Interviewer: What chemical problem does this site on the bacterial YbjN domain-containing protein pose?

Designer: A binder has to cover exposed hydrophobic side chains on a helix and nearby strands while accommodating the acidic residues around them. Nothing here is measured: the structures and all effects on binding are model predictions.

Interviewer: The target sequence is MITDFLHKCGDTDKEFVSENEWWVVSGSVKVQIFLTNMEENAELVVAANLFPYPEQNAEVNAYVLKLNGTLKLKGVSFGIRNQHLILSYIRPVQGLDPGELEWIIASIAVIADEYDDFLIEKFKL

The starting nanobody, numbered sequentially rather than by an antibody scheme, is DVQLVESGGGLVQPGGSLRLSCAASGRTFSSLDFGWFRQAPGKEREFVVAIFPSGYAVDAVSLEGRFTISRDNAKNTVYLQINSLRPEDTAVYYCASGDKFGVINIKRVDFYDYWGQGTLVTVSS

A model of the two together, with the target as the first chain:
Amino acid sequence: MITDFLHKCGDTDKEFVSENEWWVVSGSVKVQIFLTNMEENAELVVAANLFPYPEQNAEVNAYVLKLNGTLKLKGVSFGIRNQHLILSYIRPVQGLDPGELEWIIASIAVIADEYDDFLIEKFKL
Amino acid sequence: DVQLVESGGGLVQPGGSLRLSCAASGRTFSSLDFGWFRQAPGKEREFVVAIFPSGYAVDAVSLEGRFTISRDNAKNTVYLQINSLRPEDTAVYYCASGDKFGVINIKRVDFYDYWGQGTLVTVSS
């Protein structure tokens, strides 16, 4: 299903890493898509790295935590993974349809693009 | 080919609301992506919101949820509801459409094949 969806996607760079991991790239936005396992109880994870974040900044952490608490991100959340500030969305694979997958990927990409440069500039990272 | 005609623009007071319409003709409406973009004087055309054939929508986060897109497949019409209007919302608003499955590029002007002529929204200061 996810592989078929990505083959249908228009003019975007894609990489089919494995049967349970893909990524999609446009400009500076790189969106990773993966399954937590290959069973029916798998979760879909869609994530984007915003920038390296090896030394945490208390002001940035407070700001993004506040953003997570708003309705503006529509289920997308800021987090820290592998020394990067990231955006992610996690849901069960069961019941996923192509429209939802499309929306999740687009939402991550739009939010990542809008906040990447903004946070760097605002907090002089 | 798809023809798009925007309507509903005009002069409004700050804090007011306005609904723009985009009438589409020429192809099967229900299979198309639609987007609204705007261009203020001296600025580049910027993304406002988009809606997929599924009915899911993605908006620019910086616009604080004040812009809501909807589609009426029976009337072949897309709407943009603009609330809490501000002087900085003064711009020509464009309806755009495409049949590509361009998920992470939904903000990019060059991924939309069809454009309307635009409708001017002026918010008095």
């Amino acid at each position: 299903m996810i592989t078929d969806f990505l083959h249908k996607c228009g003019d975007t760079d894609k990489e089919f890493v494995s049967e349970n991991e893909w990524w999609v790239v446009s400009g500076s936005v790189k969106v990773q898509i993966f399954l937590t396992n290959m069973e029916e109880n798998a979760e879909l994870v869609v994530a984007a790295n915003l920038f390296p974040y090896p030394e945490q900044n208390a002001e940035v952490n407070a700001y993004v935590l506040k953003l997570n608490g708003t309705l503006k991100l529509k289920g997308v959340s800021f987090g820290i993974r592998n020394q990067h500030l990231i955006l992610s969305y996690i849901r069960p694979v069961q019941g996923l349809d192509p429209g939802e997958l499309e929306w999740i990927i687009a939402s991550i990409a739009v939010i990542a693009d809008e906040y990447d440069d903004f946070l760097i500039e605002k907090f002089k990272l | 080919d798809v023809q798009l005609v925007e309507s509903g623009g005009g002069l409004v007071q700050p804090g007011g609301s306005l609904r723009l319409s985009c009438a589409a003709s020429g192809r099967t409406f229900s299979s198309l992506d639609f987007g609204w973009f705007r261009q203020a004087p001296g600025k580049e055309r910027e993304f406002v919101v988009a809606i997929f054939p599924s009915g899911y929508a993605v908006d620019a986060v910086s616009l604080e949820g004040r812009f809501t897109i909807s589609r009426d497949n029976a009337k072949n019409t897309v709407y943009l509801q603009i609330n809490s209007l501000r002087p900085e919302d003064t711009a020509v608003y464009y309806c755009a459409s495409g049949d590509k499955f361009g998920v992470i590029n939904i903000k990019r002007v060059d991924f939309y094949d069809y454009w309307g002529q635009g409708t001017l929204v002026t918010v008095s200061s």

What does F52→H do in the binder's CDR2?

Designer: F52 rests against target helix residues E102 and A106. With histidine, the design is a far poorer predicted binder and has no reliable pose. A smaller, more polar ring probably covers this patch less well.

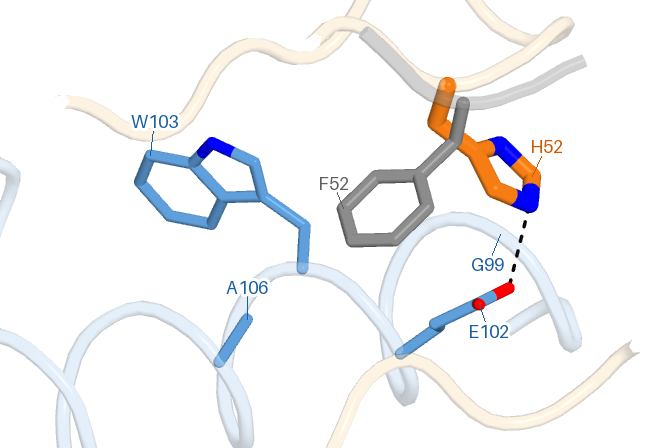
F52→H beside target G99, E102, W103 and A106, with the old side chain gray, the new one orange and target residues blue. The close-ups each come from a single predicted structure, whose polar contacts are dashed; the text goes by what most predictions agree on, which may be fewer bonds.

Interviewer: And Y56→I, in the same loop?

Designer: Y56 lies against the target's G99, E100 and W103. The calculation strongly disfavors isoleucine and cannot place the binder with confidence. A branched side chain may be a poor substitute for a flat ring beside glycine and tryptophan.

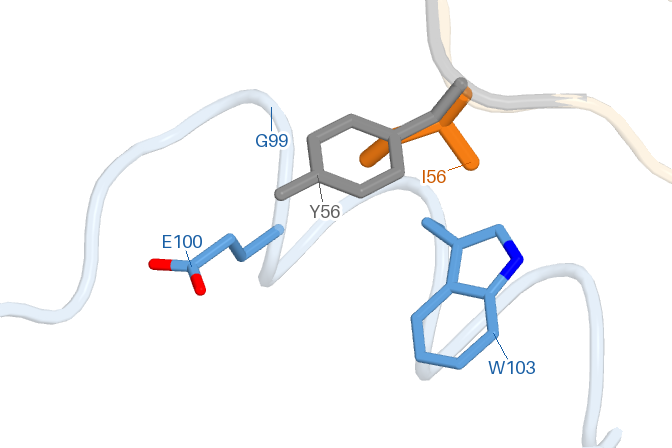
Y56→I, overlaid on the earlier pose, with target G99, E100 and W103.

Interviewer: What about F52→I together with V58→Y?

Designer: F52 covers target E102 and A106, while V58, also in CDR2, touches A106 and V110. This is a much poorer predicted binder, with no dependable pose. Losing one ring or crowding the helix with another could be responsible.

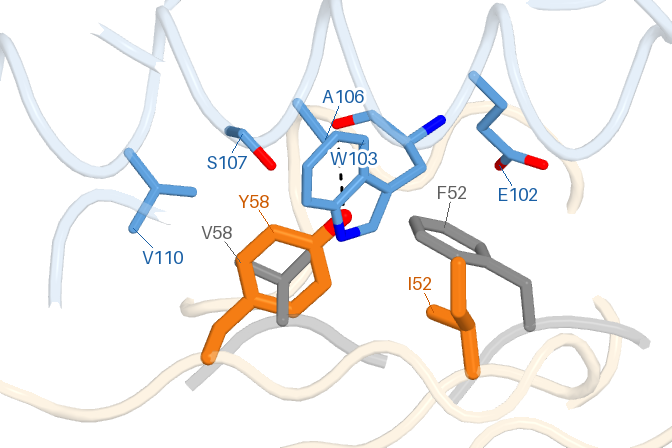
F52→I and V58→Y with target E102, W103, A106, S107 and V110.

Interviewer: How does S54→H fare?

Designer: This CDR2 serine only grazes target G99 and E102. Histidine is heavily disfavored by the calculation, leaving the pose uncertain. Those faint contacts explain little, though there may be no room for a ring.

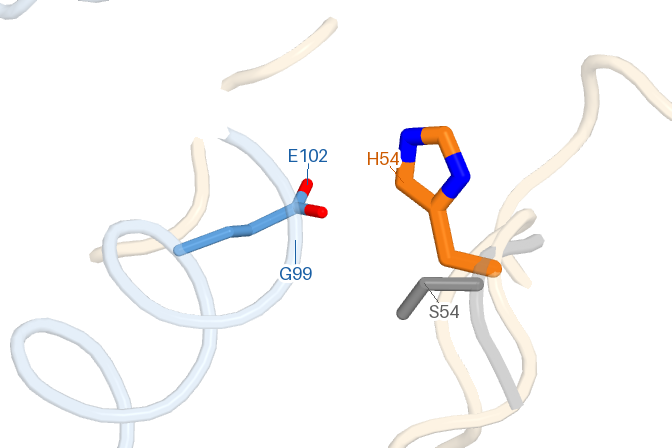
S54→H near target G99 and E102.

Interviewer: And V58→T?

Designer: The valine meets target A106 and V110. Threonine makes a poorer predicted binder, without a settled pose. The shape is similar, so the likely cost is a hydroxyl against nonpolar surface.

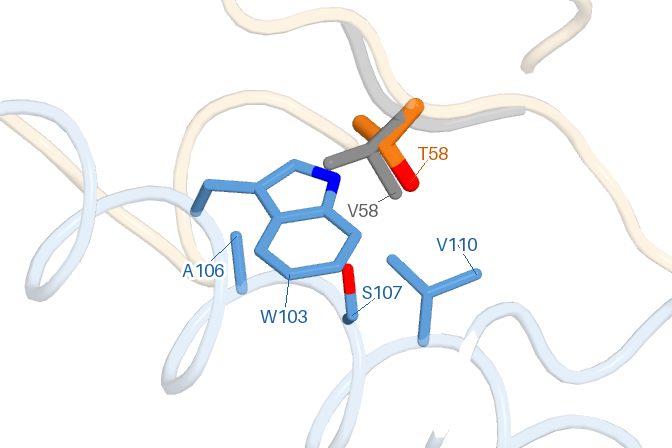
V58→T, overlaid on the earlier pose, with target W103, A106, S107 and V110.

Interviewer: What happens with Y56→L?

Designer: It replaces the ring lying on target G99, E100 and W103. The calculation disfavors it, though less severely than isoleucine, and again gives no trustworthy pose. Hydrophobicity alone seems insufficient here.

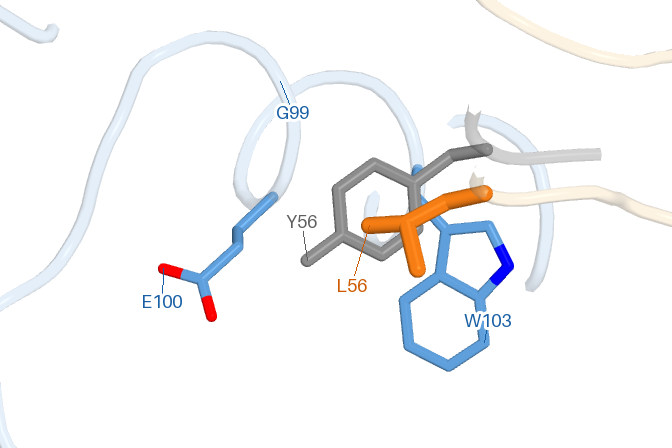
Y56→L with target G99, E100 and W103.

Interviewer: What about N105→S in CDR3?

Designer: N105 hydrogen-bonds to S26 on a target strand. The serine design is a far poorer predicted binder, and its placement is unresolved. Serine may be too short to make that bond.

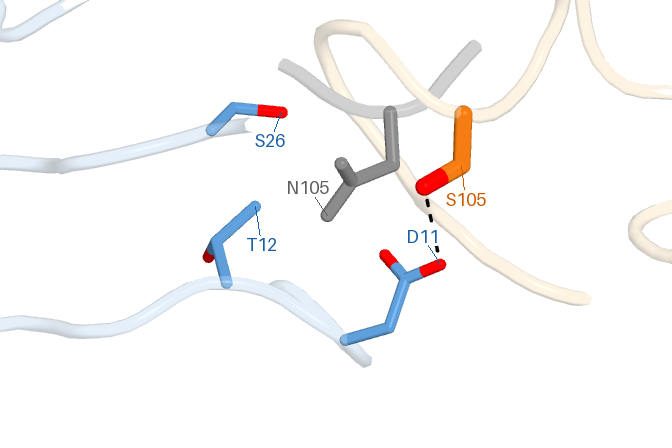
N105→S with target D11, T12 and S26.

Interviewer: And F101→R?

Designer: In CDR3, F101 contacts target F5, K8, C9 and E102, and its backbone bonds to that of G10. Arginine is favored by the calculation, so this becomes the working design. The backbone bond stays, R101 forms a salt bridge with E102, and binder V61 gains contact with target I111. Pairing with the acid apparently outweighs the lost ring packing.

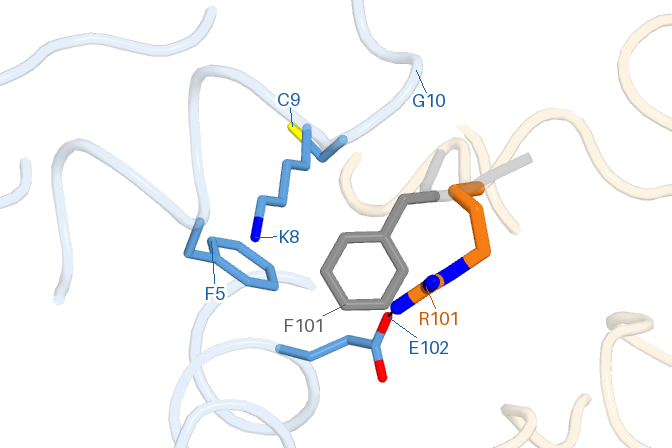
F101→R with target F5, K8, C9, G10 and E102.

Interviewer: With R101 in place, what does F52→K do?

Designer: It removes the ring from target E102 and A106. The result is a much poorer predicted binder with no convincing pose. Despite the nearby acid, this position seems to need nonpolar coverage more than charge.

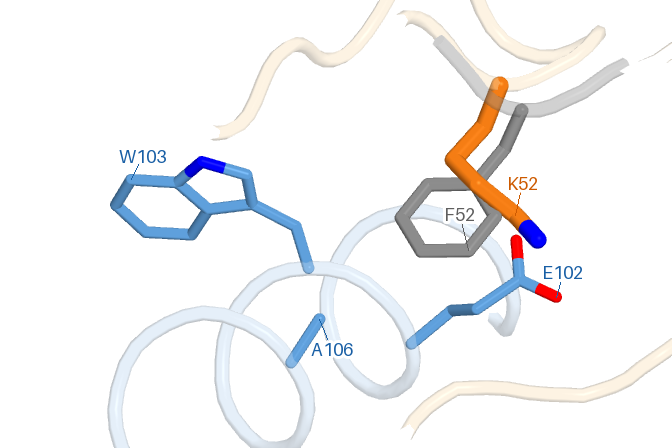
F52→K with target E102, W103 and A106.

Interviewer: How about Y56→R with I104→N?

Designer: Y56 sits on target G99, E100 and W103. In CDR3, I104 contacts V24, V25, S26, V31 and A109, with a backbone bond to D11. The calculation strongly disfavors the pair and yields no firm pose. Both mutations put polar groups at packing positions, so either could be responsible.

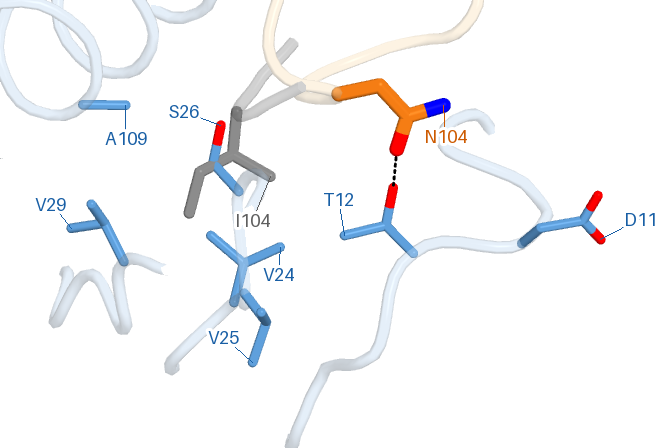
I104→N with target D11, T12, V24, V25, S26, V29 and A109.

Interviewer: And G102→N with V103→P, both in CDR3?

Designer: G102 just brushes target G10 and D11. V103 nestles against F5, E102, I105 and A106, and its backbone bonds to D11. Together the mutations give a better predicted binder, and both enter the working design. N102 touches target C9 and T12 and hydrogen-bonds to T12. P103 keeps the packing but loses the backbone bond. Binder V61 also loses I111, and binder K100 its backbone bond to G10. The new contacts or a stiffer loop may compensate, but neither mutation can be credited alone.

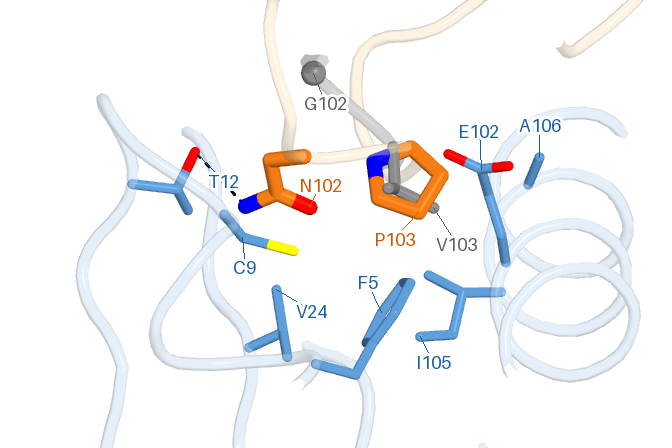
G102→N and V103→P with target F5, C9, T12, E102, I105 and A106.

Interviewer: What does K107→N do?

Designer: This CDR3 lysine leans on target V110 and forms a salt bridge with D113. The calculation favors asparagine, which joins the working design. N107 still touches V110 and hydrogen-bonds to D113. Binder K100 regains its bond to G10, while binder V58 loses V110. The shorter side chain may let the loop settle, though the contacts don't clearly explain the gain.

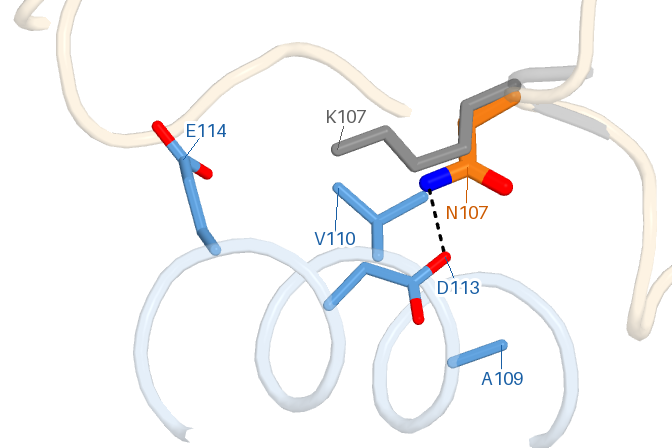
K107→N with target A109, V110, D113 and E114.

Interviewer: And F52→L with R101→K?

Designer: F52 covers target E102 and A106, while R101 pairs with E102 and bonds to the G10 backbone. This design is a poorer predicted binder. L52 touches E102 and W103 but leaves A106, and K101 only skims C9 and E102. Binder V58 recovers V110, but binder K100 loses both its G10 bond and its salt bridge with D11. Lost polar anchors plausibly matter, although the two mutations can't be separated.

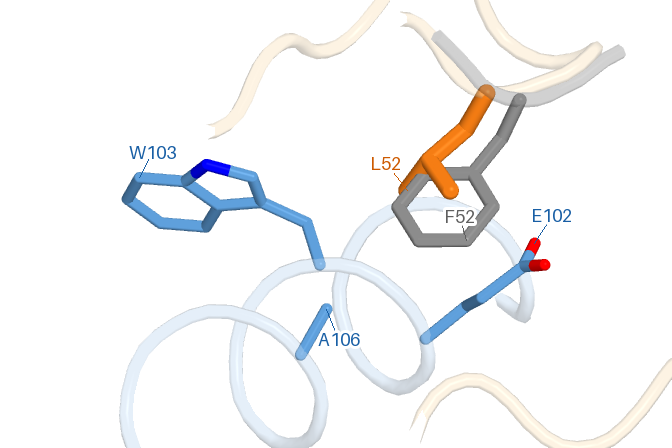
F52→L with target E102, W103 and A106.

Interviewer: What about I104→L?

Designer: I104 now lies across target strand residues V24, V25, S26, V29 and V31. Predicted binding is about the same, so the working design keeps isoleucine. Leucine retains those contacts and adds target I105. Binder N102 gains a hydrogen bond to S26, while binder P103 loses F5. The patch appears to accept either aliphatic shape.

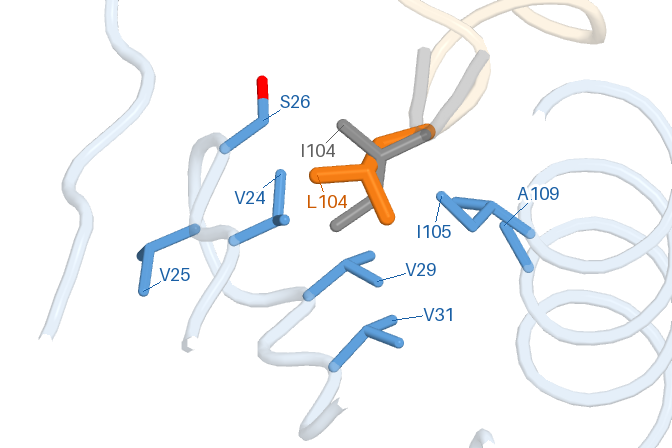
I104→L with target V24, V25, S26, V29, V31 and I105.

Interviewer: And T28→G in CDR1?

Designer: T28 makes no lasting contact with the target. The calculation is essentially indifferent, and threonine stays. Glycine makes no steady contact either, which probably explains the result.

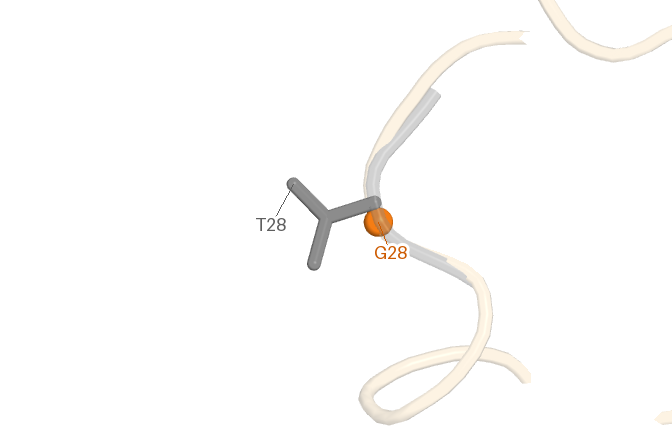
T28→G, with no target residue close enough to draw.

Interviewer: Which design comes out best overall?

Designer: The one carrying F101→R, G102→N, V103→P and K107→N. It is a far better predicted binder than the start, with moderate confidence in its modelled interface.

Its sequence is DVQLVESGGGLVQPGGSLRLSCAASGRTFSSLDFGWFRQAPGKEREFVVAIFPSGYAVDAVSLEGRFTISRDNAKNTVYLQINSLRPEDTAVYYCASGDKRNPININRVDFYDYWGQGTLVTVSS

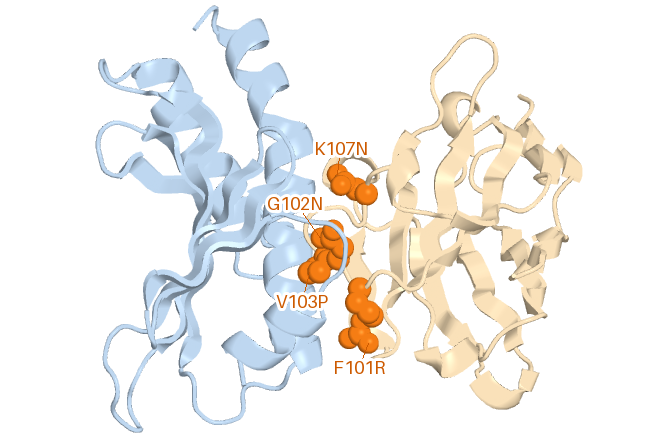
The final complex, with the target pale blue, the binder pale orange and side chains that differ from the start as orange spheres.

Interviewer: So what does this target want from a binder?

Designer: Along the target helix, the predictions favor aromatic F52 and Y56, small S54 and nonpolar V58 in CDR2. Binder D59 pairs with target K74, and the backbones of binder V61 and S62 bond to target E114, though those positions are untested.

In CDR3, they favor arginine at 101 facing target E102, the N102 and P103 pair, and isoleucine or leucine at 104 on the strand valines. Asparagine suits both 105, reaching target S26, and 107, reaching target D113.

They argue against replacing the CDR2 rings, adding bulk at 54, putting a hydroxyl at 58 or shortening 105. Nor does every nearby acid call for a positive charge: arginine is favored at 101, but lysine is disfavored at 52 and gives way to a neutral amide at 107.